# A nanobody on the surface of a bacterial response regulator

The surface covered by this nanobody was made largely of loops, together with both ends of the target chain and the edges of neighboring helices. It offered a mixture of exposed backbone, charged side chains and nonpolar patches. The target was a bacterial response regulator, or possibly one domain of it.

Target sequence: MKPKVLYVEDNKANLDLVKAIFRRRPELELISATDATVGIEMAQDQLPSLILMDINLPGMNGMDAFQRLREIQETQDIPVIALSANAMRSDIQACLDMGFAAYITKPIQIKEFLDKLDSILKP

Starting nanobody sequence: QVQLVQSGGGLVQAGGSLRLSCAASVRLFALRRMGWYRQAPGKQRELVADIGNGGSTNYADSGKGRFTISRDNAKNTVYLQMNRLKPEDTAVYYCHATWGVYGIQEAWGQGTQVTVSS

Predicted structure:
């Protein structure tokens, strides 16, 4: 059974791009949610090995979703990669200090994305 | 490969304290859980304590109330503080970590002897 990666993202263009990138990793199953609440439910139900979390989600933002995942026994240990357009170095570091496994800045660049993904998959 | 380098251990009198350290070659937030097992002669290796990615701790009954697991994320290091040590705590202590998306992977440290004399 393929390991699952959950991508929580409301923007269709970003979803389509990441789906295309994942064609380079056919051994992984990409599952996706368009809002944080559905994303948290999917994480509990499907127990992905890794979560890609867009920080700027409408409604519950990705930082709040991250905190919620850490409060849930089944999901608290799943590594989470943050995705955000915010490229300020201090904001990236603060995010990493909160416990995100890695941080990917938008716009998504394929090499950076795969490098970060591989750093978690093949440490 | 995740590599785990242990330090600490040694000989201590009953009632004394030791602190074990284990440094990982990756950020701790990339791992699922990290912690300590021990193995006394003729016994099965058993969990002592671990700490998860989210910070949750788990302790075996044998050390509960006496042992504390903690981490320093900046140094990629996990610590086991062992207080009020008993001769029954004598064992080789192994650092252990789990990670991975392609199935659960694990790594073990080299082991360190803890000897508690009466």
């Amino acid at each position: 059974m393929k390991p699952k990666v959950l991508y929580v993202e409301d923007n269709k263009a970003n979803l389509d791009l990441v789906k295309a990138i994942f064609r380079r990793r056919p051994e992984l199953e990409l599952i996706s949610a368009t809002d944080a609440t559905v994303g948290i439910e999917m994480a509990q139900d499907q127990l992905p090995s890794l979560i890609l979390m867009d920080i700027n989600l409408p409604g519950m933002n990705g930082m709040d979703a991250f905190q919620r995942l850490r409060e849930i026994q089944e999901t608290q240990d799943i590594p989470v990669i943050a995705l955000s357009a915010n490229a300020m170095r201090s904001d990236i570091q603060a995010c990493l200090d909160m416990g995100f496994a890695a941080y990917i800045t938008k716009p998504i660049q394929i090499k950076e994305f795969l490098d970060k993904l591989d750093s978690i998959l093949k440490p | 490969q995740v590599q785990l380098v242990q330090s600490g251990g040694g000989l201590v009198q009953a009632g004394g304290s030791l602190r074990l350290s284990c440094a990982a070659s990756v950020r701790l937030f990339a791992l699922r859980r990290m912690g300590w097992y021990r193995q006394a002669p003729g016994k099965q290796r058993e969990l002592v304590a671990d700490i998860g990615n989210g910070g949750s701790t788990n302790y075996a009954d044998s050390g509960k109330g006496r042992f504390t697991i903690s981490r320093d994320n900046a140094k990629n290091t996990v610590y086991l503080q062992m207080n009020r040590l008993k001769p029954e705590d004598t064992a080789v202590y192994y650092c252990h970590a789990t990670w991975g998306v392609y199935g659960i992977q694990e790594a073990w440290g080299q082991g360190t002897q803890v000897t508690v004399s009466s």

Residues are numbered sequentially along each chain, without an antibody numbering scheme. All structures were modelled, and each change was judged by a predicted interface score rather than by experiment. A script chose the changes and applied each to the template, the best design up to that point.

## CDR2 beside the target's Q76

Trial 1 made the change S56R in CDR2, which scored above the starting design. The serine had only grazed the target's Q76 and D77, whereas the arginine packed against Q73 and Q76 and hydrogen-bonded to Q76. Its length probably let it reach polar partners that serine could not. R56 entered the template.

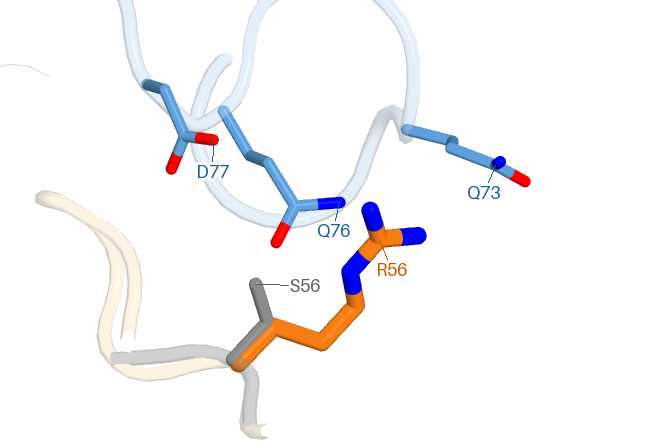
S56R near the target's Q73, Q76 and D77, with the old side chain in gray, the new one in orange and target residues in blue. These views use one predicted model apiece and draw its polar contacts as dashes; only those that persist from model to model count as bonds in the text.

In trial 2, G54R was far inferior by the score. The binder's G54 had formed a backbone-to-backbone hydrogen bond with the target's Q76, and with arginine there the complex could not be modelled reliably. Such a bond requires the main chains to approach closely, which may have left little room for a side chain. Glycine stayed.

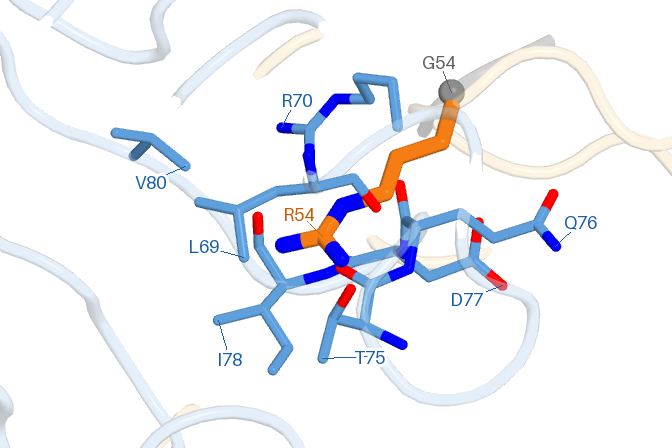
G54R laid onto the template's pose, among target residues including R70, Q76 and D77.

## CDR3 near the target's S49 and L121

V101Y, the change in trial 3, was computed to be favorable. The valine had packed on the target's S49 and L121 and made a backbone hydrogen bond to S49. The tyrosine gave up S49 but lay against both L28 and L121, while the binder's neighboring Y102 lost its hydrogen bond to E27 and its packing on L28. A broad ring resting on leucines apparently outweighed these losses, and Y101 was carried forward.

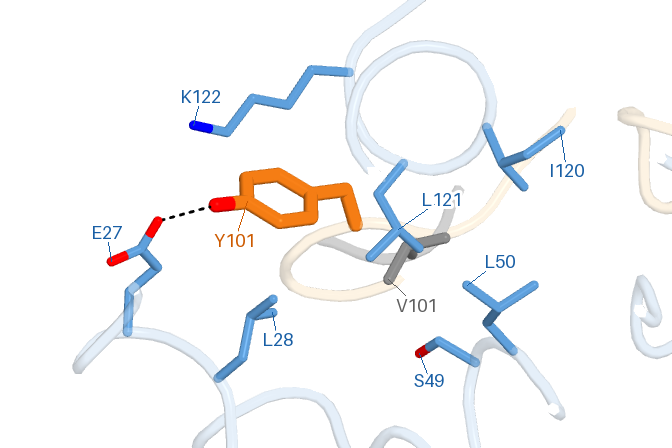
V101Y with nearby target residues, including L28, S49 and L121.

Trial 4 introduced G100T in CDR3, and it outperformed the template in silico by a wide margin. The glycine had made only glancing contact with the target's S49, I120 and L121; the threonine packed on S49. Elsewhere, the binder's R33 gained packing on D77 and its Y102 on M1, although R27 lost its hold on L96 and G54 lost a backbone hydrogen bond to D77. Threonine may have filled a small gap and stiffened the loop, but the contacts alone hardly explained so large an effect. T100 joined the template.

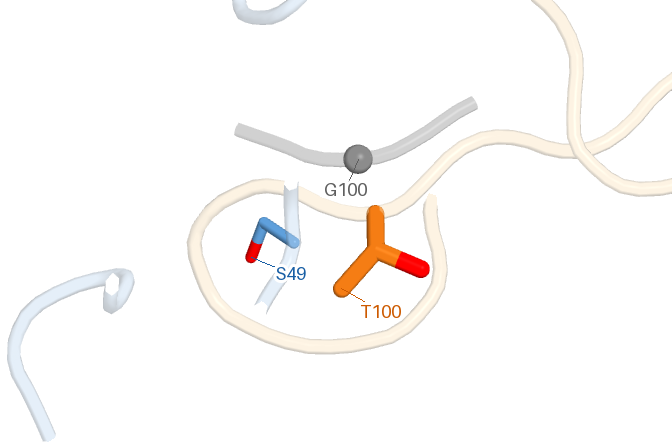
G100T beside the target's S49.

## Around the target's D77 and the chain ends

With N53T in trial 5, the design scored far below the template. The CDR2 asparagine had packed on the target's D77 and hydrogen-bonded to it through the backbone, and the variant had no dependable binding pose. Threonine branches next to the main chain and may have distorted this closely fitted turn. N53 was kept.

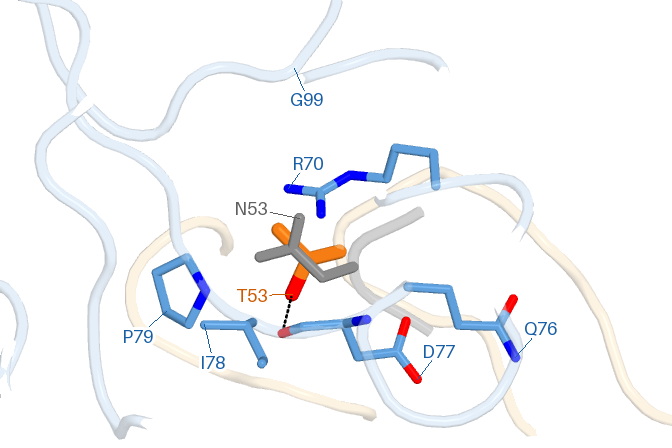
N53T among target residues including R70, Q76, D77 and P79.

Trial 6 tested Y102S in CDR3, which scored about level with the template. The tyrosine had packed on the target's M1 and P3, and the serine retained only P3. Meanwhile the binder's Y101 gained packing on L28, a backbone hydrogen bond to S49 and a hydrogen bond to K122, perhaps compensating for the missing ring. With no clear advantage to serine, the template kept Y102.

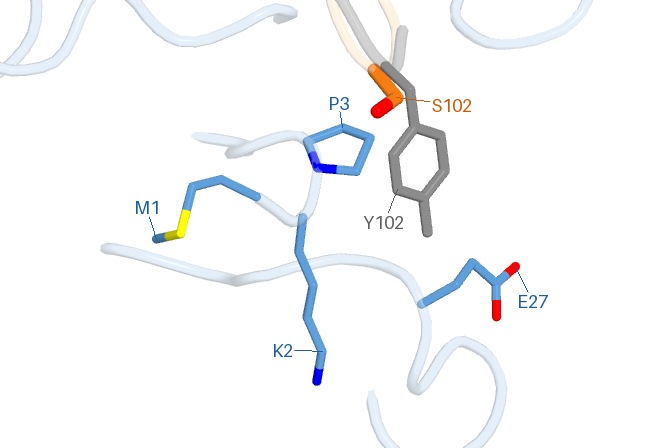
Y102S near the target's M1, K2, P3 and E27.

The reversion Y101V, in trial 7, was expected to reduce affinity sharply. In the current template the tyrosine spanned the target's P3, L121 and K122, of which valine reached only L121. The binder's Y102 also slipped off M1, while G54 regained its backbone hydrogen bond to D77. Valine seemed too small to bridge the two ends of the target chain, and Y101 remained.

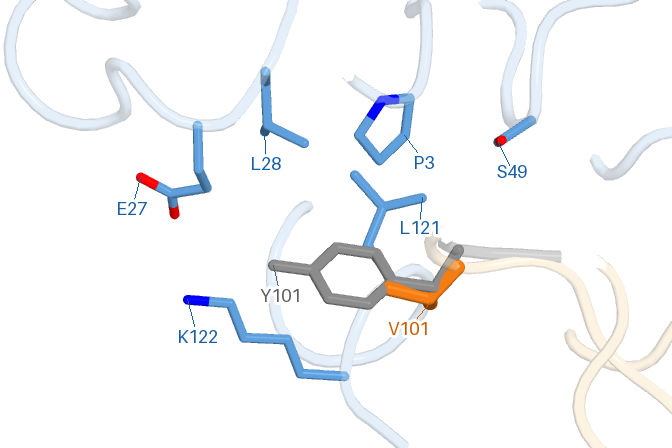
Y101V with surrounding target residues, including P3, L121 and K122.

In trial 8, G52A in CDR2 was computed to be strongly unfavorable. The glycine had scarcely brushed the target's D77, yet adding a methyl group left the nanobody without a credible placement. So light a contact did not explain the result; the loop may have depended on glycine's compactness or backbone freedom. The change was discarded.

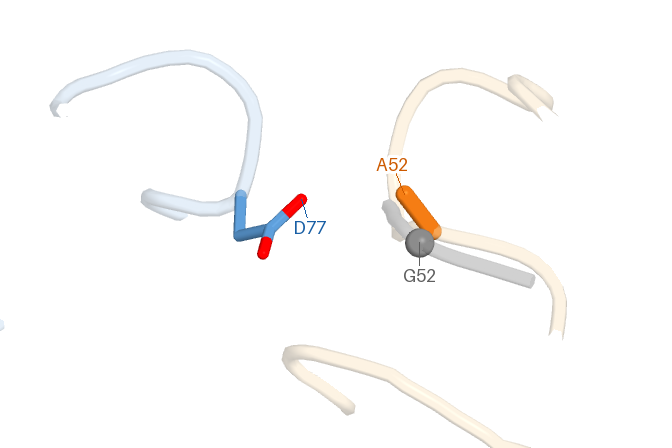
G52A next to the target's D77.

Y101I underperformed heavily in silico in trial 9. Isoleucine preserved the packing on the target's L121 and K122 but missed P3. The binder's Y102 again lost M1, and a new hydrogen bond from R56 to the backbone of the target's E71 did not compensate. Hydrophobicity alone therefore seemed insufficient, with the reach or flat shape of tyrosine the likelier asset. The template was unchanged.

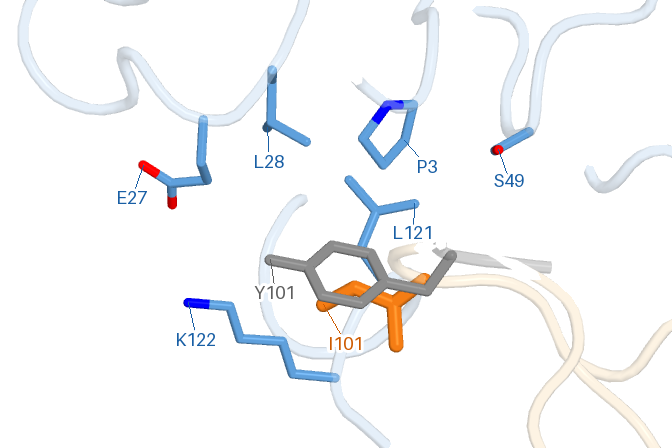
Y101I with neighboring target residues, including P3, L121 and K122.

Trial 10 placed R32Y in CDR1, and the variant was markedly inferior by the score. The arginine had been in only marginal contact with the target's D77, but the tyrosine variant yielded no trustworthy complex. Losing a positive charge near that aspartate could have mattered, as could fitting in a rigid ring; the contacts did not settle the cause. R32 was retained.

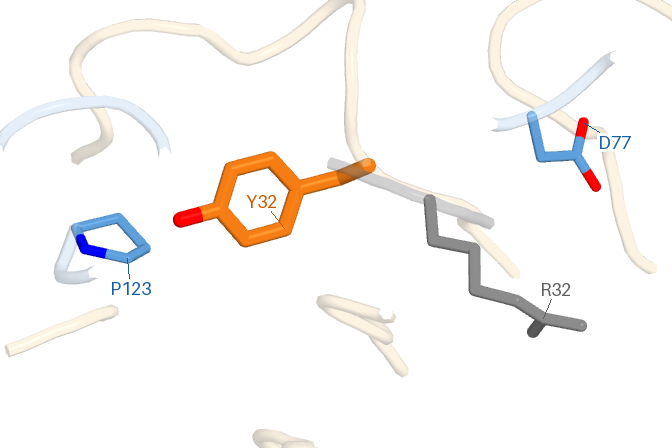
R32Y laid onto the template's pose, with the target's D77 and P123.

Y101D, in trial 11, scored far below the template. Where tyrosine had covered the target's P3, L121 and K122, aspartate gave no convincing pose. A short, charged side chain is costly to strip of water and was probably ill suited to this largely nonpolar patch, even with a lysine nearby. Tyrosine stayed in place.

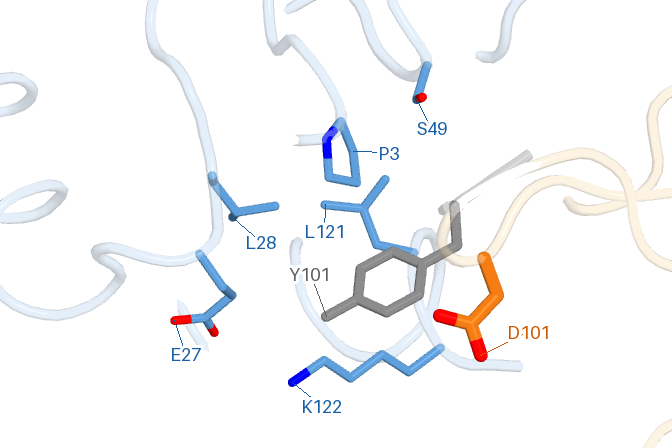
Y101D among target residues including P3, E27, L121 and K122.

## CDR1 along the target's L96 to A101

In trial 12, F29N was expected to reduce affinity. The phenylalanine had rested on the target's G99 and A101, whereas asparagine touched only A101. The binder's R27 also lost its hydrogen bond to the backbone of the target's F100, although G54 recovered its bond to D77. Small target residues leave a shallow surface that an aromatic ring can cover well, which may explain the preference. F29 was kept.

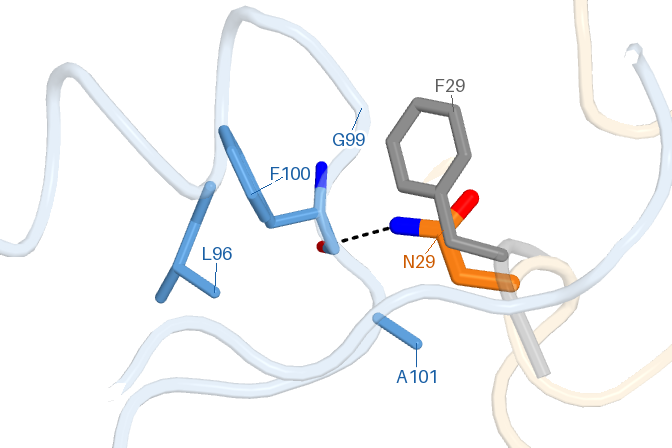
F29N beside the target's L96, G99, F100 and A101.

R27S was computed to be unfavorable in trial 13. The binder's arginine had hydrogen-bonded to the backbone of the target's F100 and A101, while serine made no persistent contact. The backbone bond between the binder's G54 and the target's Q76 disappeared too. Arginine's long arm can donate hydrogen bonds to exposed carbonyls, a role for which serine was probably too short. R27 remained.

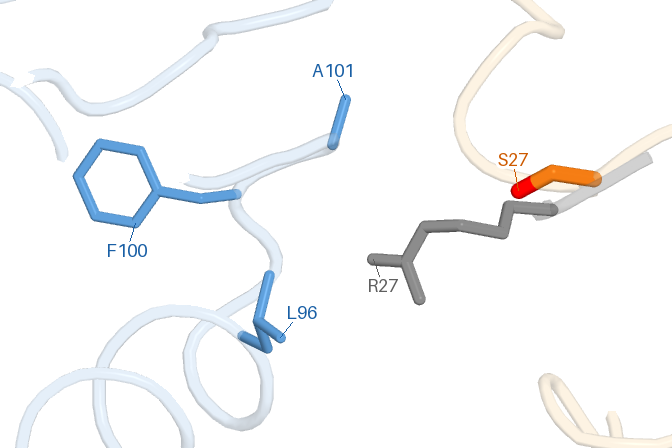
R27S near the target's L96, F100 and A101.

## The target's R70 region and C-terminal edge

Trial 14 made G54N in CDR2, which was much inferior to the template by the score. Asparagine packed on the target's R70 and Q76 and hydrogen-bonded to Q76 and the R70 backbone, but glycine's backbone-to-backbone bond with Q76 was gone. Additional contacts thus did not guarantee a better prediction. Together with G54R, this suggested that the turn needed glycine's small size or conformational freedom, and G54 stayed.

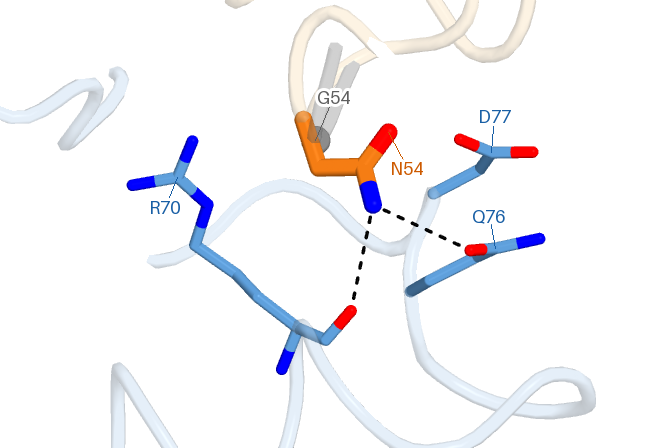
G54N with the target's R70, Q76 and D77.

A30V in CDR1, the change in trial 15, was expected to enhance affinity. Alanine had packed on the target's I120, and valine extended that contact to P123. The binder's R27 also regained packing on L96, and G54 its backbone hydrogen bond to D77. A modestly larger nonpolar group appeared to fit this hydrophobic edge more fully, and V30 was adopted.

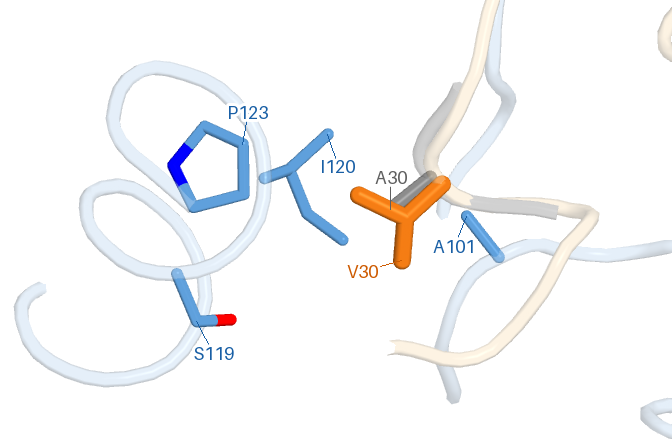
A30V near the target's A101, S119, I120 and P123.

Trial 16 repeated Y101V with V30 now present, and it again underperformed greatly in silico. Packing on the target's P3, L121 and K122 shrank to L121 alone. The binder's T100 exchanged its packing on S49 for a backbone hydrogen bond, and Y102 lost both M1 and its hydrogen bond to the E27 backbone. The added CDR1 packing evidently could not replace the ring, so Y101 was retained.

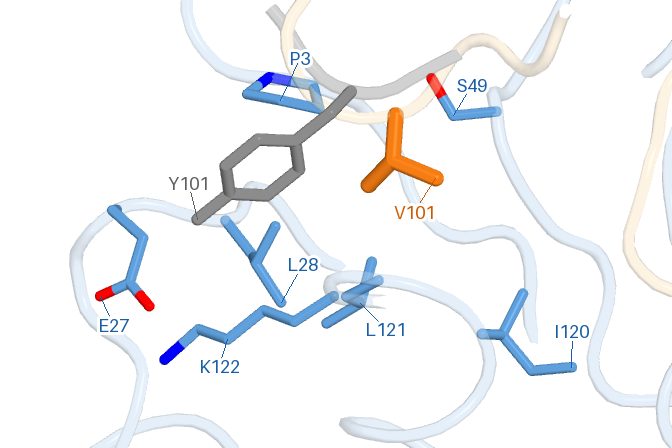
Y101V in the V30 background, with target residues including P3, S49, L121 and K122.

## The interface as a whole

The best design was that of trial 15, carrying A30V/S56R/G100T/V101Y. It scored far above the starting nanobody, and its interface was predicted with confidence.

Final nanobody sequence: QVQLVQSGGGLVQAGGSLRLSCAASVRLFVLRRMGWYRQAPGKQRELVADIGNGGRTNYADSGKGRFTISRDNAKNTVYLQMNRLKPEDTAVYYCHATWTYYGIQEAWGQGTQVTVSS

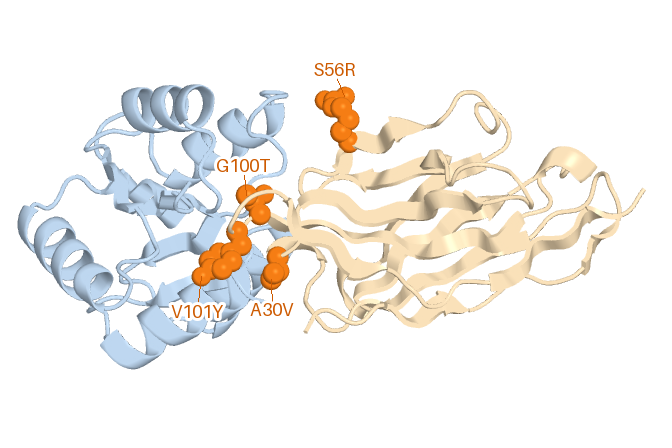
The whole final complex, with the target in pale blue, the binder in pale orange and the side chains that differ from the start as orange spheres.

In CDR3, the predictions favored tyrosine at binder position 101, spanning the target's P3, L121 and K122, and threonine at 100 against S49. Valine, isoleucine and aspartate were poor substitutes at 101, whereas 102 tolerated serine. In CDR1, they favored arginine at 27 for the target's backbone at L96, F100 and A101, an aromatic ring at 29 over G99, and valine at 30 against I120 and P123. Short polar residues at 27 and 29 were disfavored.

Around the target's Q76 and D77, the predictions favored a long hydrogen-bonding side chain at binder position 56 and an undisturbed G52, N53 and G54, with arginine kept over tyrosine at 32. The binder's R33 formed a salt bridge with D77 and its W99 packed on P123, though neither was varied. Overall, the modelled target rewarded fuller coverage of its nonpolar patches and hydrogen bonds to its exposed backbone, while added bulk or branching in the CDR2 turn was best avoided.